# Mutating a nanobody against a FeoA family protein

Our target was a FeoA family protein from Agathobaculum.

Target sequence: MEQNTVLTLAQLPENRSARISALRLSGGMRRRLREMGFITGTRITCLHRVSDGAAAAYLVRGTVIALRQNDAERIEVLP

Starting nanobody, numbered sequentially rather than by an antibody scheme: QVQLVESGGGLVQAGGSLRLSCAASGFTVSSNFMGWYRQAPGKQRELVAAIFDGGKTAYGDSVKGRFTISRGNAKNTVYLQMNSLSVEDTAVYYCARIGSTSSSSSDGLDKRYWGQGTQVTVSS

Modelled complex:
């Protein structure tokens, strides 16, 4: 069976990488993320996820960015 | 109310070691993502090391194996042990609160706070 489920950055397990495929965000948050390299094809790695799932730290373009779950849920990725 | 105060910088010979400290107030370091960044003149500020809740760490490629980030939770302080220093490590080093482990922040991206920086100068 084909896998049709969209993977989001919020679902990326610790120590796994993916490539950004889409940002489902708007306004200033979208602009800031794009400026930090959240664009299609950029490799992103989940370095650490807090135990309650509220936030995680990601490596993107050589720096660490913390994102809350509700922002990471709007970032689509491909494994 | 959030304050980060770096100390321990100075002049050191190449091959030497130095330990930086970052005393935090207004929040608890163990429940935040903390890090050290550095900036040399004319260059962009770059990640040196990060430490997360639970003690997991990450390092910039140029310092991996030479630098160690740690924290002392009783003193609410973050440390950077720097070994095998070279002239390329000369920079102002900044302690940073990279983000909170809580989702309650109102800012969208977690707030990042910086200290004033401490100068590290490595002589040959």
């Amino acid at each position: 069976m084909e896998q049709n489920t969209v993977l989001t950055l919020a679902q990326l397990p610790e120590n796994r990488s993916a490539r950004i495929s889409a940002l489902r965000l708007s306004g200033g948050m979208r602009r800031r993320l794009r400026e930090m390299g959240f664009i299609t094809g950029t490799r992103i790695t989940c370095l650490h996820r807090v135990s309650d799932g509220a936030a995680a730290a990601y490596l993107v373009r050589g720096t660490v960015i913390a994102l809350r779950q509700n922002d990471a849920e709007r970032i689509e990725v491909l494994p | 109310q959030v304050q980060l105060v770096e100390s321990g910088g100075g002049l050191v010979q190449a091959g030497g070691s130095l330990r930086l400290s970052c005393a935090a107030s207004g929040f608890t370091v163990s429940s935040n993502f903390m890090g050290w960044y550095r900036q040399a003149p004319g260059k962009q500020r770059e990640l040196v090391a990060a430490i997360f809740d639970g003690g997991k760490t990450a390092y910039g490629d140029s310092v991996k194996g030479r630098f160690t980030i740690s924290r002392g939770n009783a003193k609410n302080t973050v440390y950077l042990q720097m070994n095998s220093l070279s002239v390329e490590d000369t920079a102002v080093y900044y302690c940073a609160r990279i983000g909170s482990t809580s989702s309650s922040s109102s800012d969208g991206l977690d707030k990042r706070y910086w200290g004033q920086g401490t100068q590290v100068t490595v002589s040959s």

All structures and outcomes were computed, not measured, with each effect judged by comparing predicted interfaces.

## Trial 1: G99Y

We began in the binder's CDR3 with G99Y, which ranked worse than the parent sequence, meaning the best design so far. The glycine had only grazed target A66, and the tyrosine merely grazed A66 and R68. The ring probably added bulk without finding a surface to rest on.

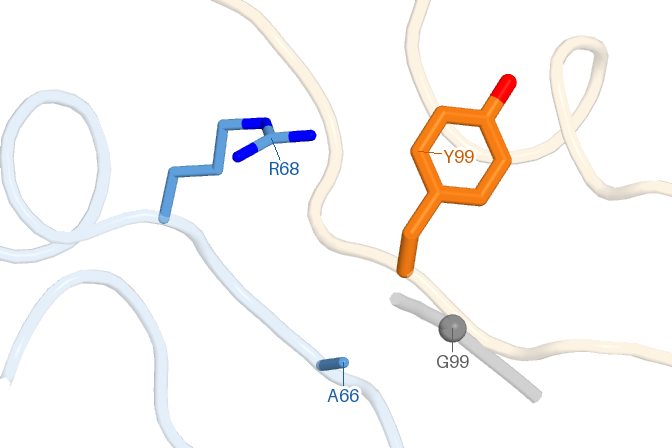
G99Y, with the old residue in gray, the new one in orange and target A66 and R68 in blue. Only one of the repeated predictions is pictured each time, with dashes for its possible hydrogen bonds; the text goes by what most predictions agree on, which may be fewer bonds.

## Trial 2: I98L

Next door, I98L ranked about the same, and the parent sequence stayed. Both side chains lay against target V64, suggesting that this greasy spot accepted either shape of hydrocarbon.

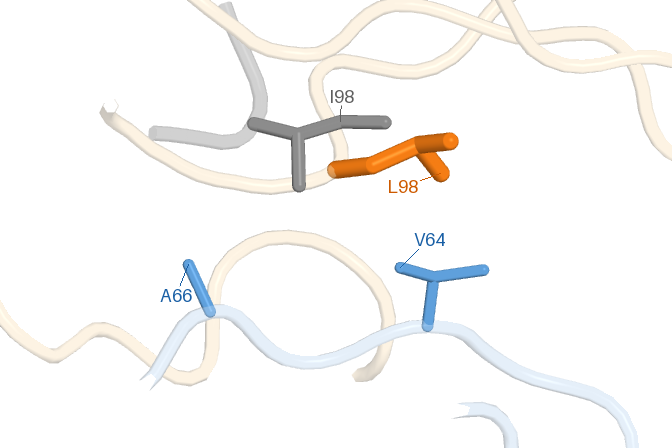
I98L beside target V64 and A66.

## Trial 3: F52H

Over in CDR2, F52H ranked far worse. The phenylalanine had nestled against target L47, H48, A57 and V64, a largely nonpolar patch that a smaller, more polar ring may have suited poorly. The variant could not be placed reliably, so we had no new contacts to read.

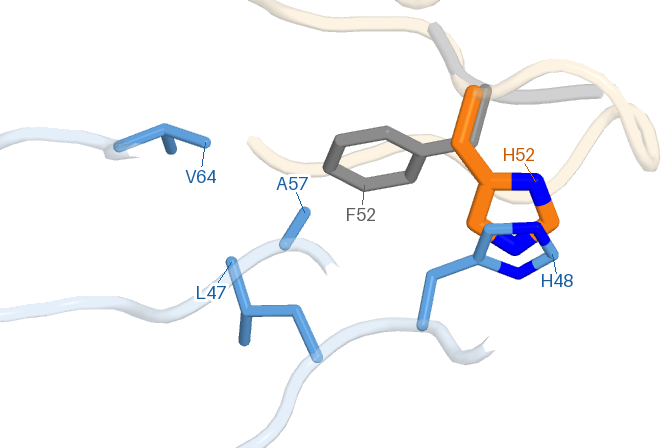
F52H laid onto the parent's pose, with target L47, H48, A57 and V64.

## Trial 4: L109S

L109S, in CDR3, ranked better and gave us a new parent sequence. You might find that odd, because the leucine had touched target M29, L33, M36 and L67, while the serine held no lasting contact.

But the binder shifted. Its framework L47 gained packing against target L59 and a backbone hydrogen bond with target G62, and its A58 met the target's own L47. Removing the leucine may have let the whole nanobody settle more favorably.

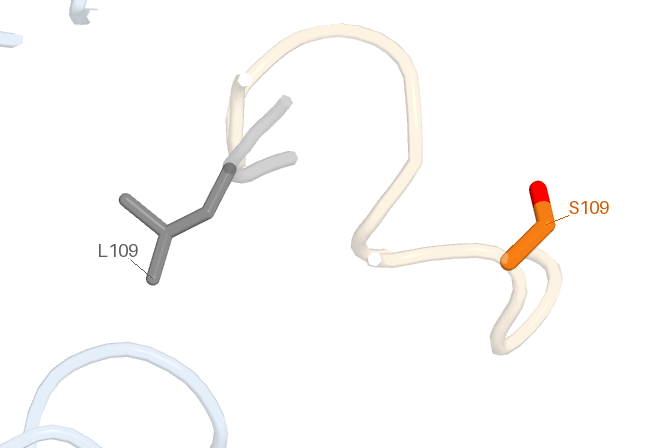
L109S, with the old binder laid onto the new pose and no target residue near enough to draw.

## Trial 5: T101L

With T101L, also in CDR3, the design ranked better, and the mutation was carried forward. Threonine had already met target L33, M36 and I65. Leucine kept those, reached target M29 and R32, and made a backbone hydrogen bond with target A66. Nearby, binder S103 gained packing with target M29 and hydrogen bonds to D71, although binder I98 left target I65 and binder S100 lost its bond to A66.

The longer nonpolar side chain plausibly covered this helical surface more fully. Notice that it was much the same patch that binder L109 had left, so where the leucine came from seemed to matter.

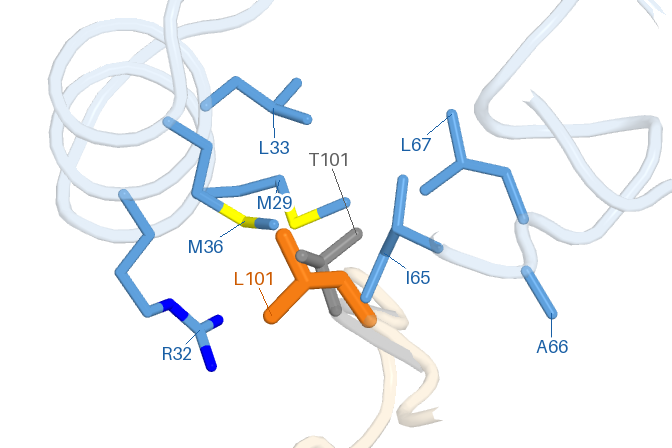
T101L among target M29, R32, L33, M36, I65, A66 and L67.

## Trial 6: F52R, D53E and S102N

Together, F52R and D53E in CDR2 and S102N in CDR3 ranked far worse, leaving no trustworthy pose. In the parent, F52 had rested on target L47, H48 and A57, D53 had hydrogen-bonded to H48, and S102 had only skimmed the target. Putting a charge in place of the ring was a reasonable suspect, but this trial could not separate the three.

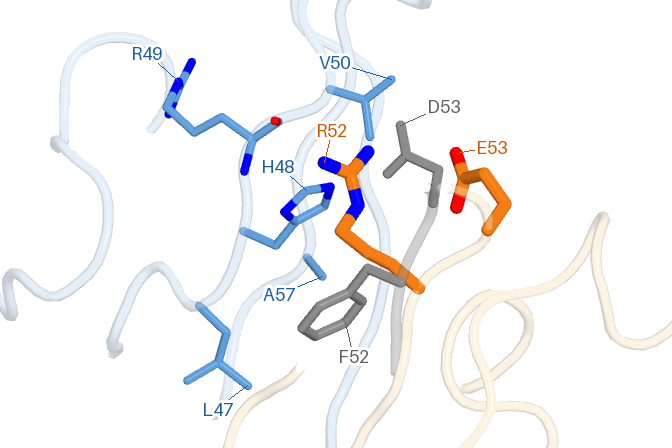
F52R and D53E laid onto the parent's pose, with target L47, H48, R49, V50 and A57.

## Trial 7: S100I

The CDR3 mutation S100I ranked worse. Where serine had leaned on target A66, isoleucine also reached A55, L67 and R68, and binder Y37 and L101 gained hydrogen bonds. However, binder G99 lost its backbone bond with target A66, and binder L47 and K56 came off target L59 and H48, respectively. The extra bulk perhaps disturbed an arrangement worth more than the new contacts.

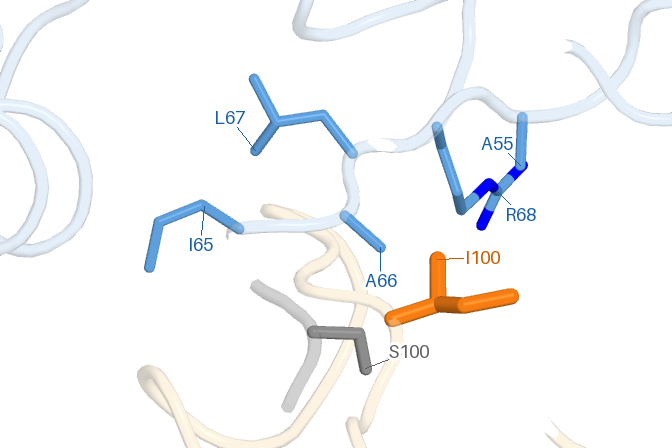
S100I with target A55, I65, A66, L67 and R68.

## Trial 8: D53L

Back in CDR2, D53L ranked worse than the parent sequence. Aspartate had formed a hydrogen bond with target H48. Leucine, similar in size but without polar side-chain atoms, only brushed the histidine, so the missing bond was the likely cost.

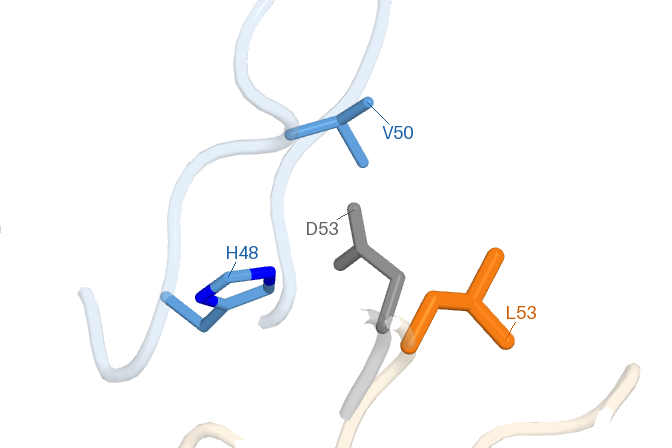
D53L near target H48 and V50.

## Trial 9: F33S

F33S, in CDR1, produced a design that ranked worse. The ring had covered target H48, A57 and A66, whereas serine found no consistent partner. Binder D53 also lost its bond to target H48, and a new one from binder R112 to the backbone of target V64 apparently did not compensate. The ring may have both supplied packing and steadied CDR2.

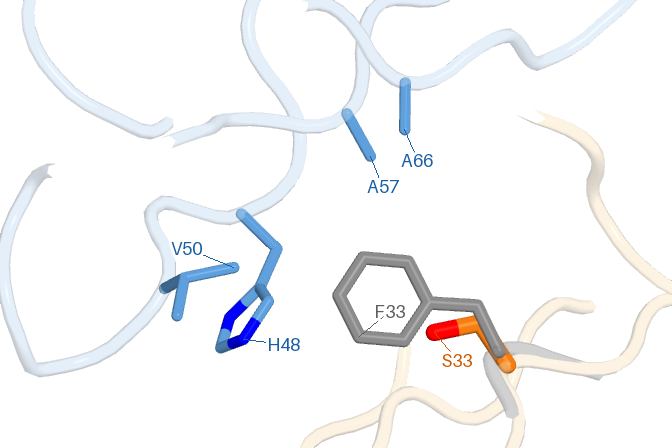
F33S with target H48, V50, A57 and A66.

## Trial 10: F52Y

F52Y added a single hydroxyl to CDR2 and ranked far worse. Phenylalanine had fitted against target L47, H48 and A57, but with tyrosine the binder's placement became uncertain. Taken with the histidine result, this suggested a snug site with little tolerance for polar atoms, even on an aromatic ring.

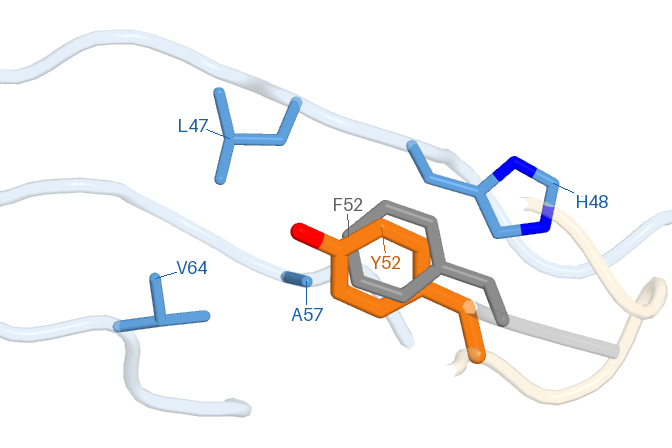
F52Y with target L47, H48, A57 and V64.

## Trial 11: D53P, G99S and S103G

The combination of D53P in CDR2 with G99S and S103G in CDR3 ranked far worse. The original residues had hydrogen-bonded to target H48, A66 and D71, respectively. Proline restricts a backbone and glycine loosens it, so loop shape may have suffered along with the bonds. With three mutations and no dependable pose, we could not assign the blame.

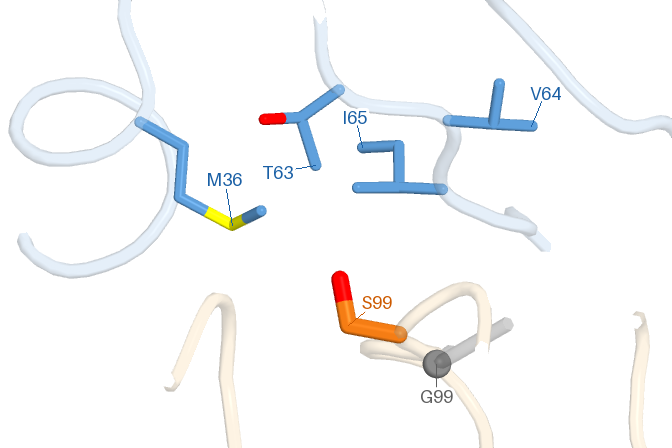
G99S near target M36, T63, V64 and I65.

## Trial 12: I98K

When I98K went into CDR3, the design ranked far worse. Isoleucine's packing against target V64 disappeared and lysine made no stable contact, though binder R112 gained a bond to that valine's backbone. Since leucine had been tolerated earlier, the position seemed to need a nonpolar side chain.

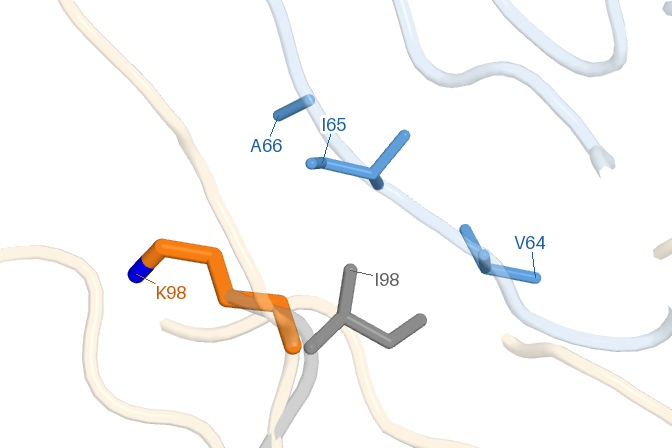
I98K beside target V64, I65 and A66.

## Trial 13: D53Q

D53Q in CDR2 ranked worse. Glutamine can form hydrogen bonds, yet here aspartate's bond to target H48 dwindled to a glancing contact. Polarity alone was apparently not enough, and aspartate's shorter reach or negative charge may have mattered.

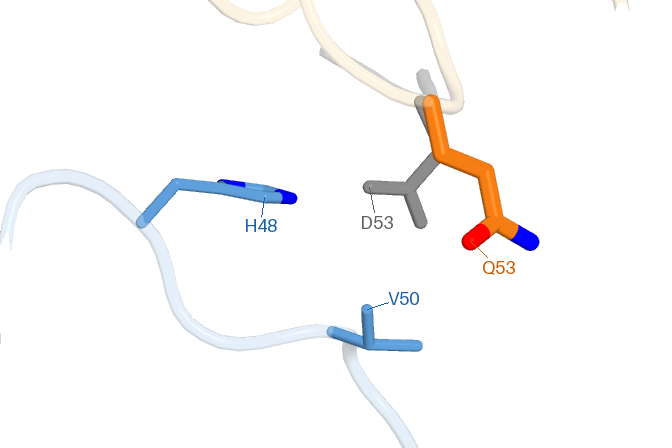
D53Q near target H48 and V50.

## Trial 14: D110A

D110A in CDR3 left the ranking essentially unchanged and was not kept. Aspartate had just brushed target R32, and alanine had no regular partner. A salt bridge from binder K56 to target E14 vanished too, so neither interaction appeared to carry much weight.

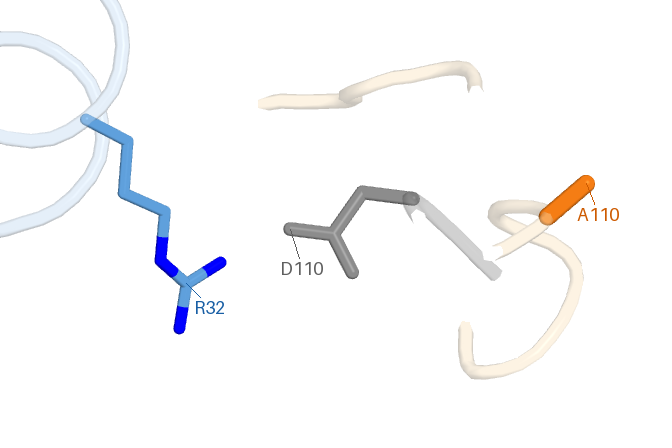
D110A beside target R32.

## Trial 15: F33V

In CDR1, F33V ranked far worse. The ring that had spanned target H48, A57 and A66 was gone, and no reliable pose emerged. Like serine, valine was probably too short to replace it, although the contacts did not explain why valine fared worse of the two.

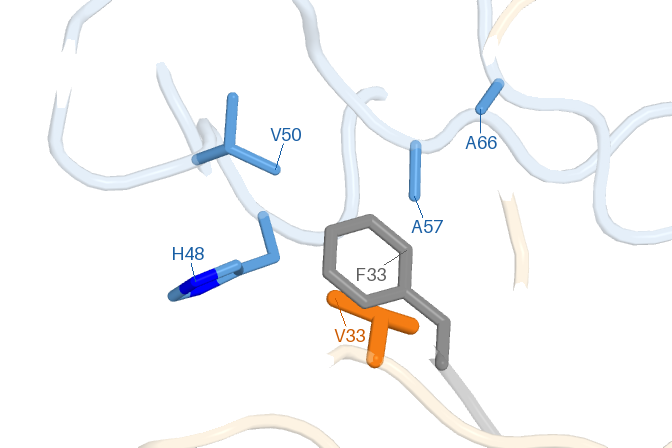
F33V with target H48, V50, A57 and A66.

## Trial 16: D53M

The CDR2 variant D53M ranked far worse. Methionine gave up the hydrogen bond to target H48 and found no lasting contact in exchange. That fitted the leucine and glutamine results, though the reason for the larger drop was unclear.

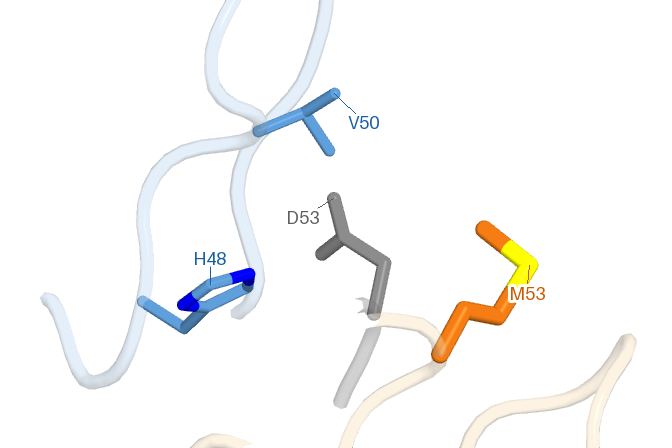
D53M near target H48 and V50.

## Trial 17: D53M, S103I and R112S

Here D53M came with S103I and R112S in CDR3, and the trio ranked far worse, with no convincing placement. The side chains that had bonded to target H48 and D71 were both removed, while binder R112 had only grazed target M36 and T63. Because D53M alone had caused a large drop, we learned little about its companions.

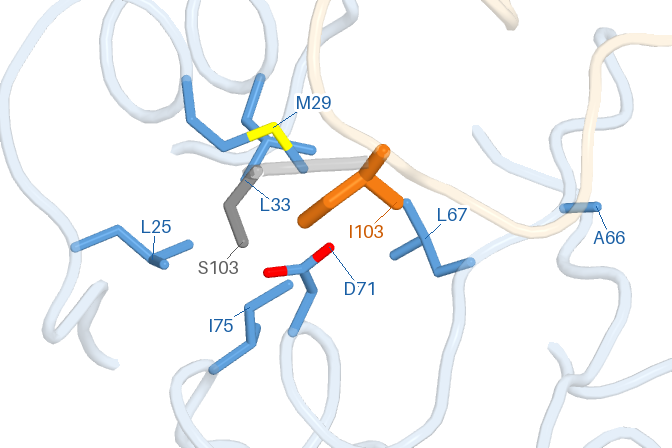
S103I laid onto the parent's pose, with target L25, M29, L33, A66, L67, D71 and I75.

## Trial 18: A58L, S105Q and D110W

A58L in CDR2, joined by S105Q and D110W in CDR3, ranked far worse. Position 58 still met target L47, position 105 still skimmed target R32, and the tryptophan now lay against that arginine. Binder S103, meanwhile, lost its packing with target M29. Three larger side chains may have crowded the fit, but these modest contact changes did not account for so large a drop.

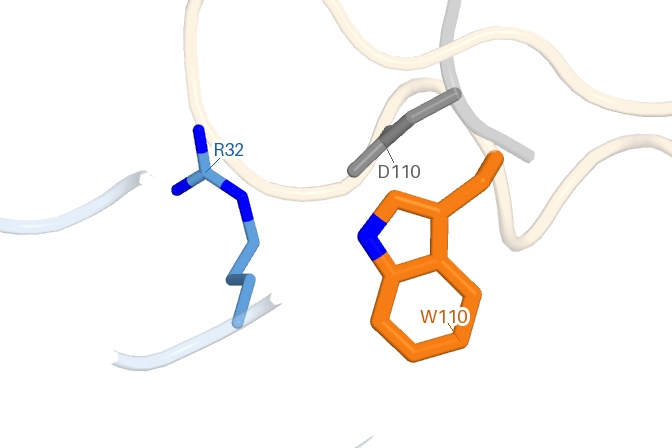
D110W beside target R32.

## Trial 19: G99A, D107S and R112T

G99A, D107S and R112T, all in CDR3, together ranked better and entered the parent sequence. Alanine kept glycine's backbone bond with target A66, position 107 remained without a steady partner, and threonine grazed target T63 where arginine had grazed both T63 and M36.

Around them, binder I98 gained packing with target I65, and binder S102 with target R68. The salt bridge from binder K56 to target E14 was lost, as was the packing of binder S100 and L101 against target A66 and R32, respectively. The loop may have settled more comfortably, but no single mutation could take the credit.

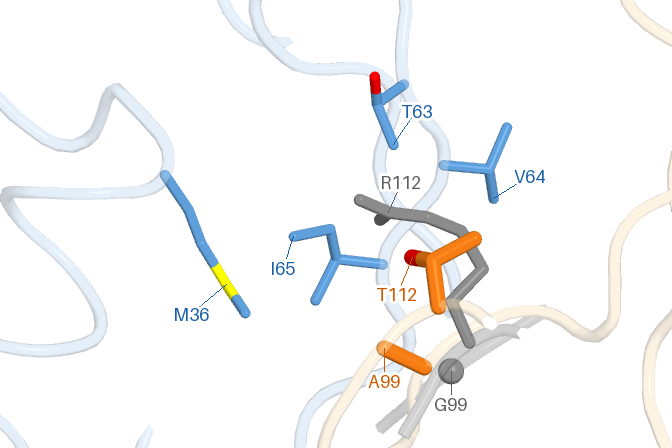
G99A and R112T with target M36, T63, V64 and I65.

## The resulting design and what the predictions favored

That trial gave us the best design overall, carrying G99A, T101L, D107S, L109S and R112T. It ranked far better than the start, and its interface was predicted with confidence.

Final sequence: QVQLVESGGGLVQAGGSLRLSCAASGFTVSSNFMGWYRQAPGKQRELVAAIFDGGKTAYGDSVKGRFTISRGNAKNTVYLQMNSLSVEDTAVYYCARIASLSSSSSSGSDKTYWGQGTQVTVSS

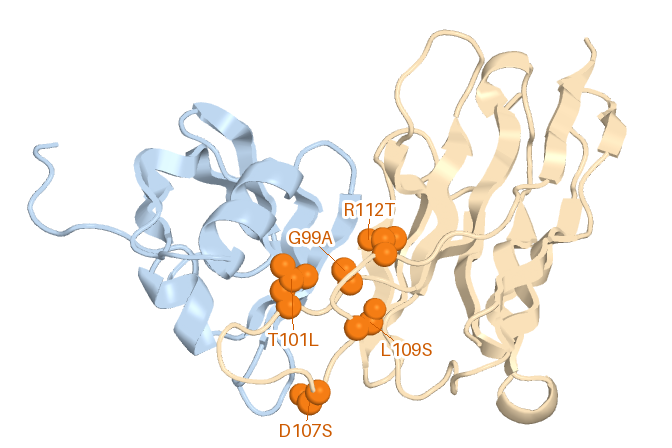
The whole final complex, with the target in pale blue, the binder in pale orange and side chains that differ from the start as orange spheres.

So what did this target want from a binder? Around target L47, H48, V50 and A57, the predictions favored phenylalanines at binder positions 33 and 52, with aspartate at 53 to hydrogen-bond to the histidine. Along the target strand from T63 to R68, they favored isoleucine or leucine at binder position 98 and backbone bonds from positions 99 and 101 to target A66, supported by the binder's framework Y37 and L47. Against the target's helices, they favored leucine at binder position 101 to cover M29 and M36, while a serine at 103 bonded to target D71 and a serine at 109 left the nonpolar patch free.

The changes to avoid, by these predictions, were small side chains at binder position 33, polar rings at 52, loss of the aspartate at 53, lysine at 98 and bulk at 99 or 100. Extra contact did not reliably help, and the favored designs paired well-placed nonpolar side chains with intact hydrogen bonds.